Side-chain edits in a nanobody against a rhodanese domain-containing protein

The site on this Eggerthellales rhodanese domain-containing protein posed a mixed chemical problem. Its loops and helical turns presented nonpolar patches, backbone polar groups and charges of both signs, and a binder had to cover the patches without stranding the polar groups. All structures and outcomes here were computed, not measured.

Target: MAAQIVDAQFVRSHIGKLPIIDVRPAELYDEGHIPTAINVCVADFDRYGAEEADEFSKECRRHAFTEECPIIVYCQVGRHAKQACDLLEAEGYQHLYLYLGSFDDWASDPENPIEK

Starting nanobody: DVQLVESGGGLVNPGGSLRLSCAASGRTENIWLMGWFRQAPGKEREFVVAINIFGGTNDAVSLEGRFTISRDNAKNTVYLQINSLRPEDTAVYYCASLTLYGAGEVEDESSYNYWGQGTLVTVSS

Numbering runs sequentially along each chain, not by an antibody scheme. Every edit was to the nanobody, and each mutant was built from and compared with the baseline, the best design up to that point.

1. Phe54Val with Glu105Arg underperformed the starting design by a wide margin in silico, yielding no reliable complex. In CDR2, Phe54 had rested on target Pro19, Glu68, Cys69 and Pro70, while Glu105 in CDR3 lay against target Arg62. Valine may have been too short, or the new arginine may have been repelled.

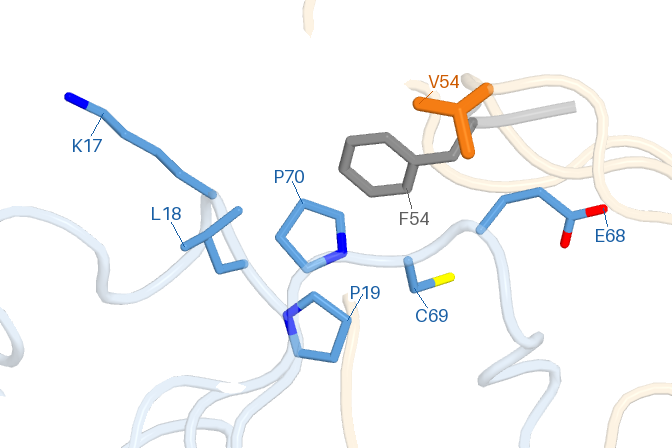
Phe54Val overlaid on the baseline pose near target Pro19, Glu68, Cys69 and Pro70, with the old side chain gray, the new one orange and target residues blue. Each close-up shows one of several predicted models, with close polar atoms joined by dashes; a bond that most other predictions lack is treated as absent in the text.

2. Phe54Gly, Tyr101Leu and Glu105Ala together greatly underperformed in silico, and no binding mode could be trusted. Tyr101 of CDR3 had covered target Gly16, Leu18 and Pro19. Removing two rings and the glutamate at once probably sacrificed too much contact surface.

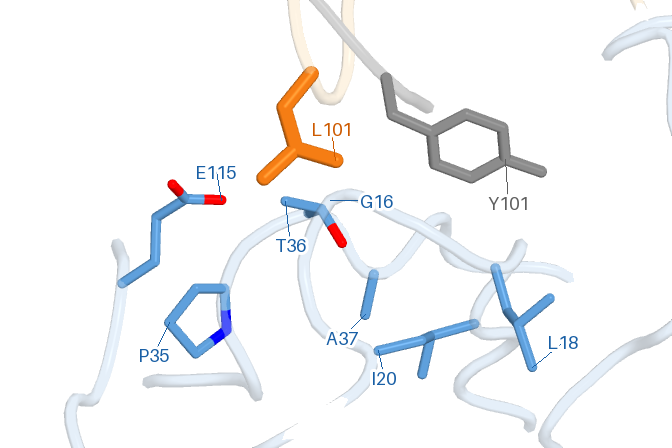
Tyr101Leu overlaid on the baseline pose near target Gly16, Leu18 and Thr36.

3. Combining Phe54Val and Gly56His also underperformed badly in silico, leaving the placement uncertain. Gly56 had only grazed target Thr66 and Glu68. Loss of the Phe54 ring was the recurring suspect, although histidine could have crowded CDR2.

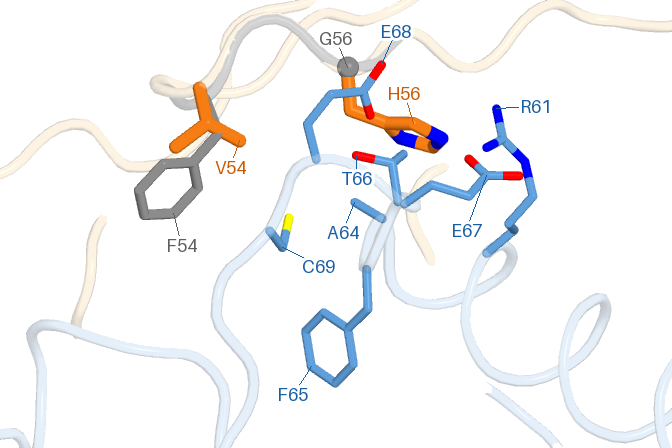
Phe54Val and Gly56His overlaid on the baseline pose near target Thr66, Glu68 and Cys69.

4. Ile53Arg with Asn58Leu outperformed the baseline in silico and replaced it. Asn58 had skimmed target Arg61, Ala64 and Thr66; leucine settled onto all three, plausibly suiting their methyl and methylene groups. Arg53 brushed target Gly16 and Lys17, where isoleucine had made no lasting contact. Elsewhere, binder Glu105 traded packing for a salt bridge with target Arg62, and binder Val106 left target Ala64.

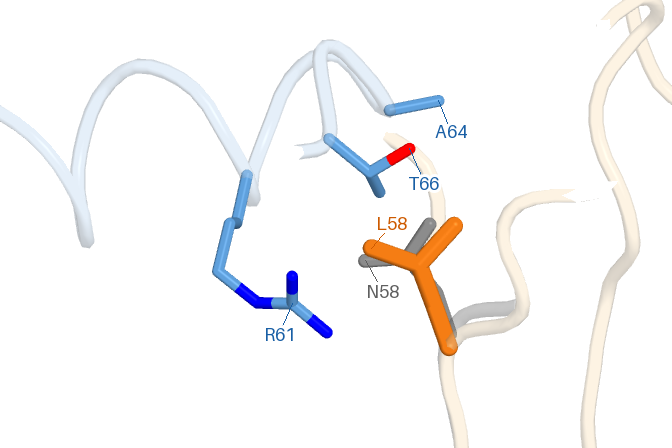
Asn58Leu beside target Arg61, Ala64 and Thr66.

5. The mutant carrying Gly102Leu, Gly104Asp and Val106Thr underperformed severely in silico, with no dependable pose. Val106 had rested on target Arg62 and shared a backbone hydrogen bond with it. Gly104 had lightly touched target Arg62 and His63, and Gly102 had no stable partner. Replacing both glycines may have distorted CDR3, while threonine made a nonpolar contact more polar.

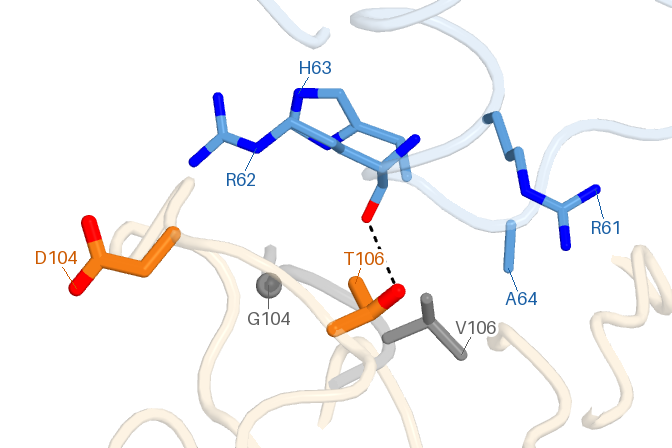
Val106Thr and Gly104Asp beside target Arg62, His63 and Ala64.

6. Gly56Pro, Leu58Asn and Tyr101Leu roughly matched the baseline in silico and were not retained. Proline grazed the target as glycine had, and Asn58 gave up the leucine's packing. Tyr101 had contacted target Gly16 and hydrogen-bonded to the Lys17 backbone; Leu101 instead lay on target Lys17, Leu18, Pro19 and Phe65. Binder Arg53 gained hydrogen bonds to the target Gly16 and Lys17 backbone, so gains may have offset losses.

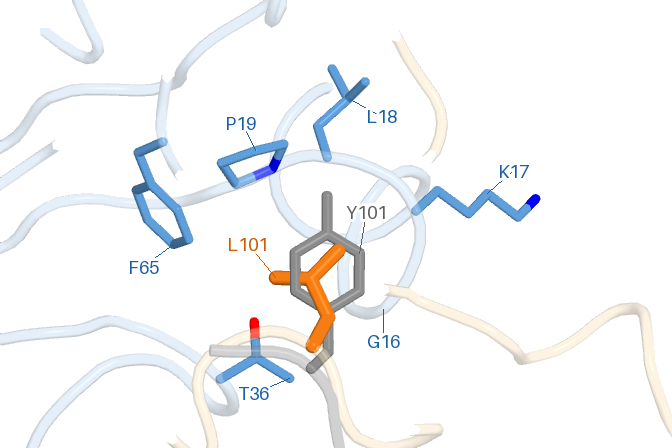
Tyr101Leu beside target Lys17, Leu18, Pro19 and Phe65.

7. Phe54Ile paired with Gly102Ala underperformed markedly in silico and could not be placed with confidence. Isoleucine kept the hydrophobicity of Phe54 but not its flat face, which suggested that shape mattered against target Pro19 and Pro70. An effect of Ala102 on the loop could not be excluded.

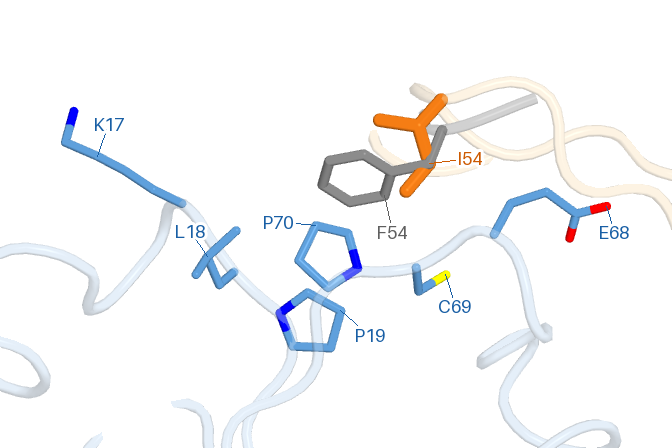
Phe54Ile overlaid on the baseline pose near target Pro19, Glu68, Cys69 and Pro70.

8. With Phe54Tyr and Glu105Ile, the design outperformed the baseline in silico, and both edits were kept. Tyrosine preserved the ring's packing and added a hydrogen bond to the target Lys17 backbone. Ile105 exchanged the salt bridge for packing on target Arg62 and His63, suggesting that this spot did not require a charge. Binder Gly102 also gained a backbone hydrogen bond to target His63.

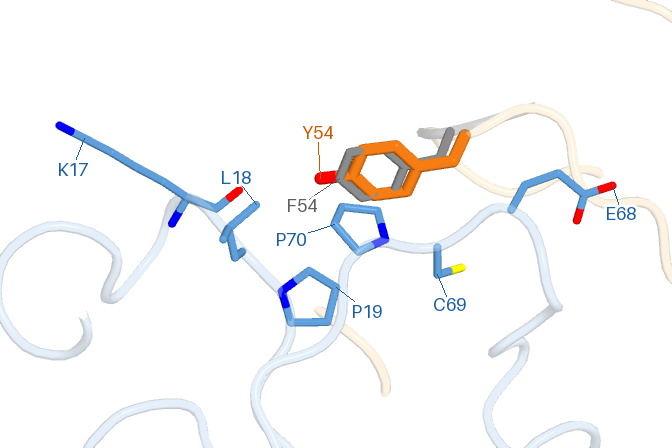
Phe54Tyr beside target Lys17, Pro19, Glu68, Cys69 and Pro70.

9. Gly102Asn, Ala103Lys and Ser110Gly jointly outperformed that design in silico and set a new baseline. Ala103 had scarcely reached target Ile38. Lysine hydrogen-bonded to target Tyr29 and His33, lay along Thr36 and formed a salt bridge with Glu115, as suits a long chain with a charged tip. Position 102 lost its hydrogen bond, and 110 stayed out of contact. Binder Trp32 and Arg53 gained hydrogen bonds to the backbone of target His63 and Lys17, respectively. Binder Leu100 reached target Gly16, while Tyr101 withdrew from target Leu18 and Pro19.

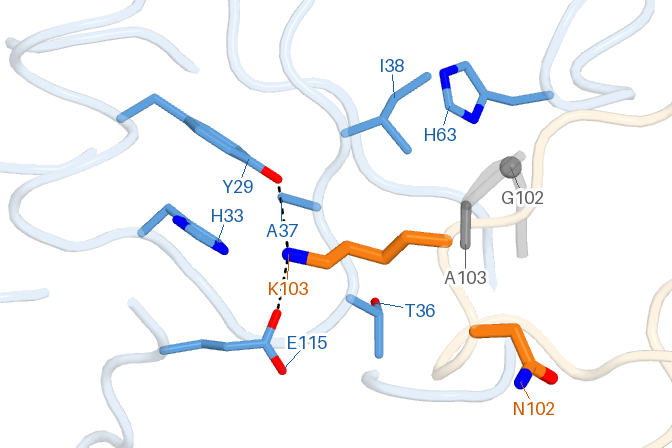
Ala103Lys and Gly102Asn beside target Tyr29, His33, Thr36, His63 and Glu115.

10. Two reversions, Leu58Asn and Lys103Ala, underperformed heavily in silico. Alanine lost every lysine contact, Asn58 only skimmed the leucine's patch, and the new hydrogen bonds from binder Trp32 and Arg53 disappeared. Because Leu58Asn had been tolerated in mutant 6, the lysine was the likelier loss, though the backgrounds differed.

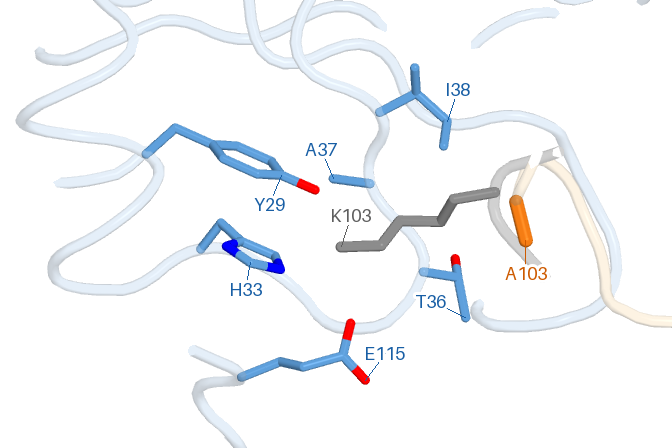
Lys103Ala beside target Tyr29, His33, Thr36 and Glu115.

11. Asn52Ser, Leu100Arg and Gly104Ser substantially underperformed in silico, producing no credible complex. Asn52 had hydrogen-bonded to target Thr66 and the Ala64 backbone, a span that serine might not reach. Leu100 had covered target Gly16 through Pro19 and Phe65, a largely nonpolar surface unlikely to welcome arginine. The Gly104 backbone had bonded to target His63.

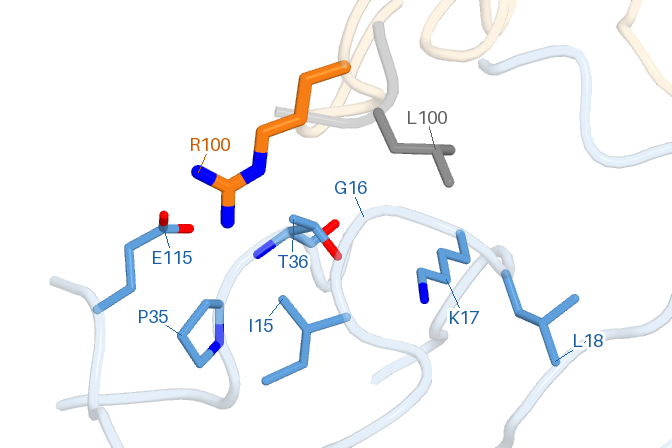
Leu100Arg overlaid on the baseline pose near target Gly16, Lys17 and Leu18.

12. Asn52Ser with Ile105Val and Val106Ile underperformed sharply in silico, and its pose was unresolved. Both aliphatic residues had lain on target Arg62 and His63, with Val106 also on Ala64. Even these conservative swaps may have spoiled a close fit, but the repeated loss of Asn52 could equally have been responsible.

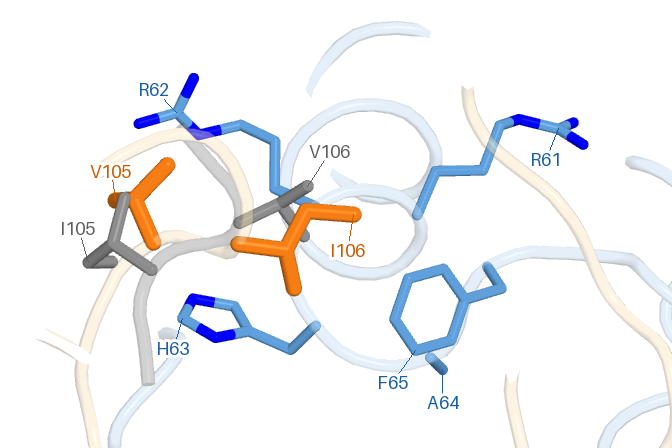
Val106Ile and Ile105Val beside target Arg62, His63 and Ala64.

13. The combination of Trp32Leu, Leu100Asn and Lys103Arg underperformed greatly in silico, without a convincing pose. Trp32 of CDR1 had covered target Pro19, Ala64, Phe65 and Cys69, and leucine lacked both its breadth and its hydrogen-bond donor. Asn100 made a second nonpolar contact polar. Arginine kept the charge at 103, but its own effect could not be separated.

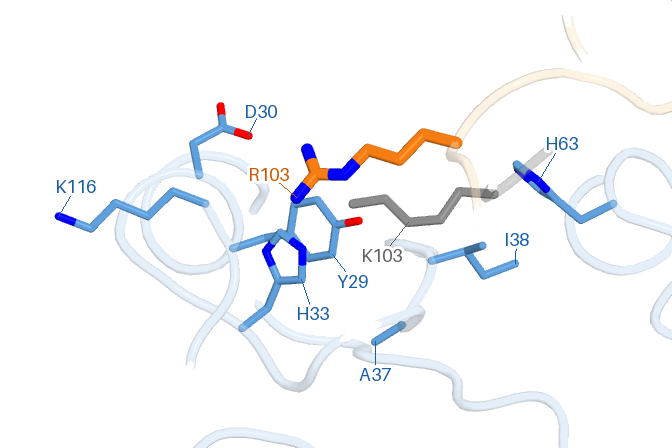
Lys103Arg overlaid on the baseline pose near target Tyr29, His33 and Ile38.

14. Tyr54Trp, Gly56Glu and Leu100Arg underperformed by a large margin in silico, again with no trustworthy placement. Tryptophan may have been too bulky for the tyrosine's seat on target Glu68, Cys69 and Pro70. However, Glu56 also brought like charge near target Glu68, and Arg100 removed the leucine.

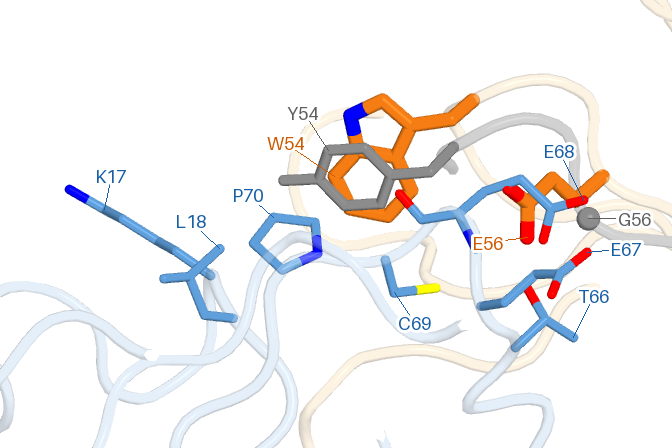
Tyr54Trp and Gly56Glu overlaid on the baseline pose near target Thr66, Glu68 and Pro70.

15. Lys103His with Val106Asp strongly underperformed in silico and left the complex ill defined. Histidine, shorter and mostly neutral, was unlikely to maintain the salt bridge to target Glu115. Aspartate put a charge where valine had packed, and nearby target Arg62 apparently did not rescue it.

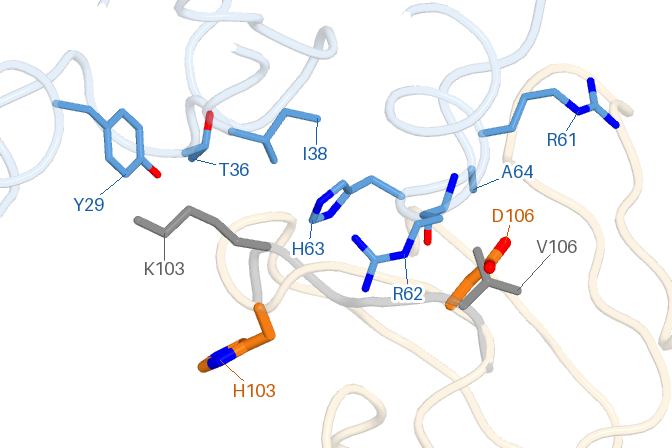
Lys103His and Val106Asp overlaid on the baseline pose near target Tyr29, Thr36, Arg62 and His63.

16. Tyr54Arg and Gly56Ser, made together, underperformed drastically in silico, with no firm binding mode. Although target Glu68 offered an opposite charge, flexible arginine probably could not replace the ring on target Cys69 and Pro70. Serine may also have altered the CDR2 turn.

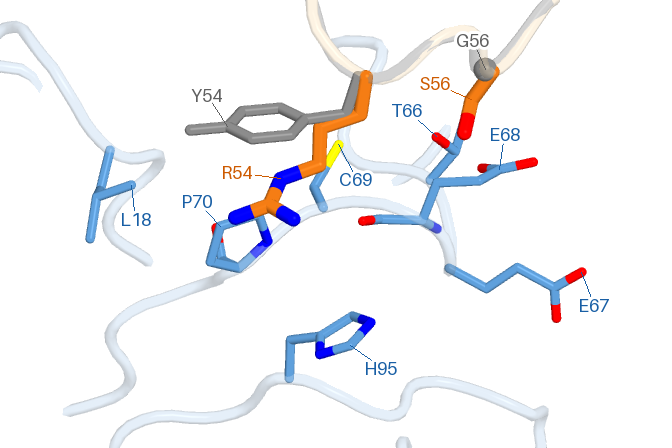
Tyr54Arg and Gly56Ser overlaid on the baseline pose near target Glu68, Cys69 and Pro70.

17. Leu58Tyr with Leu100Asn underperformed considerably in silico. Tyr58 kept only target Arg61 of the leucine's three partners, and Asn100 made no lasting contact. Binder Lys103 lost its hydrogen bonds to target Tyr29 and His33, as did binder Trp32 to target His63, suggesting that the leucines had helped seat the wider interface.

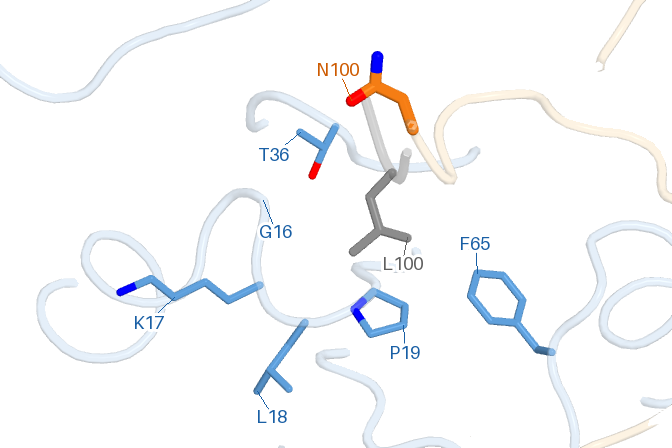
Leu100Asn beside target Gly16, Leu18, Pro19 and Phe65.

Mutant 9 was the best overall, far outperforming the starting design in silico with a confidently predicted interface. It carried Ile53Arg, Phe54Tyr, Asn58Leu, Gly102Asn, Ala103Lys, Glu105Ile and Ser110Gly.

Final nanobody: DVQLVESGGGLVNPGGSLRLSCAASGRTENIWLMGWFRQAPGKEREFVVAINRYGGTLDAVSLEGRFTISRDNAKNTVYLQINSLRPEDTAVYYCASLTLYNKGIVEDEGSYNYWGQGTLVTVSS

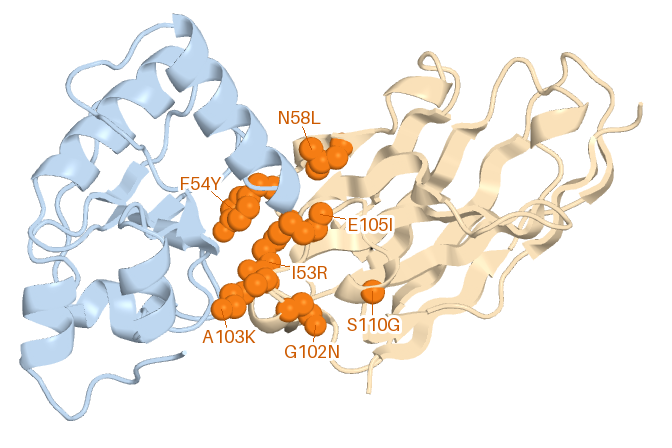
The final complex, with the target pale blue, the nanobody pale orange and side chains differing from the start as orange spheres.

No edit was tested alone, so individual preferences remained inferences. The predictions favored nonpolar cover of target Pro19, Ala64 and Phe65 by binder Trp32 and Leu100, and a phenylalanine or tyrosine at binder position 54 against target Glu68 through Pro70. Aliphatic side chains at binder positions 58, 105 and 106 suited the target stretch from Arg61 to Thr66. Favored polar anchors were binder Asn52 on target Ala64 and Thr66, binder Arg53 on the target Lys17 backbone, and binder Lys103 among target Tyr29, His33 and Glu115. The predictions argued against other side chains tried at 54, polar replacements at 100 or 106, shortening Asn52 or Lys103, and replacing Gly104.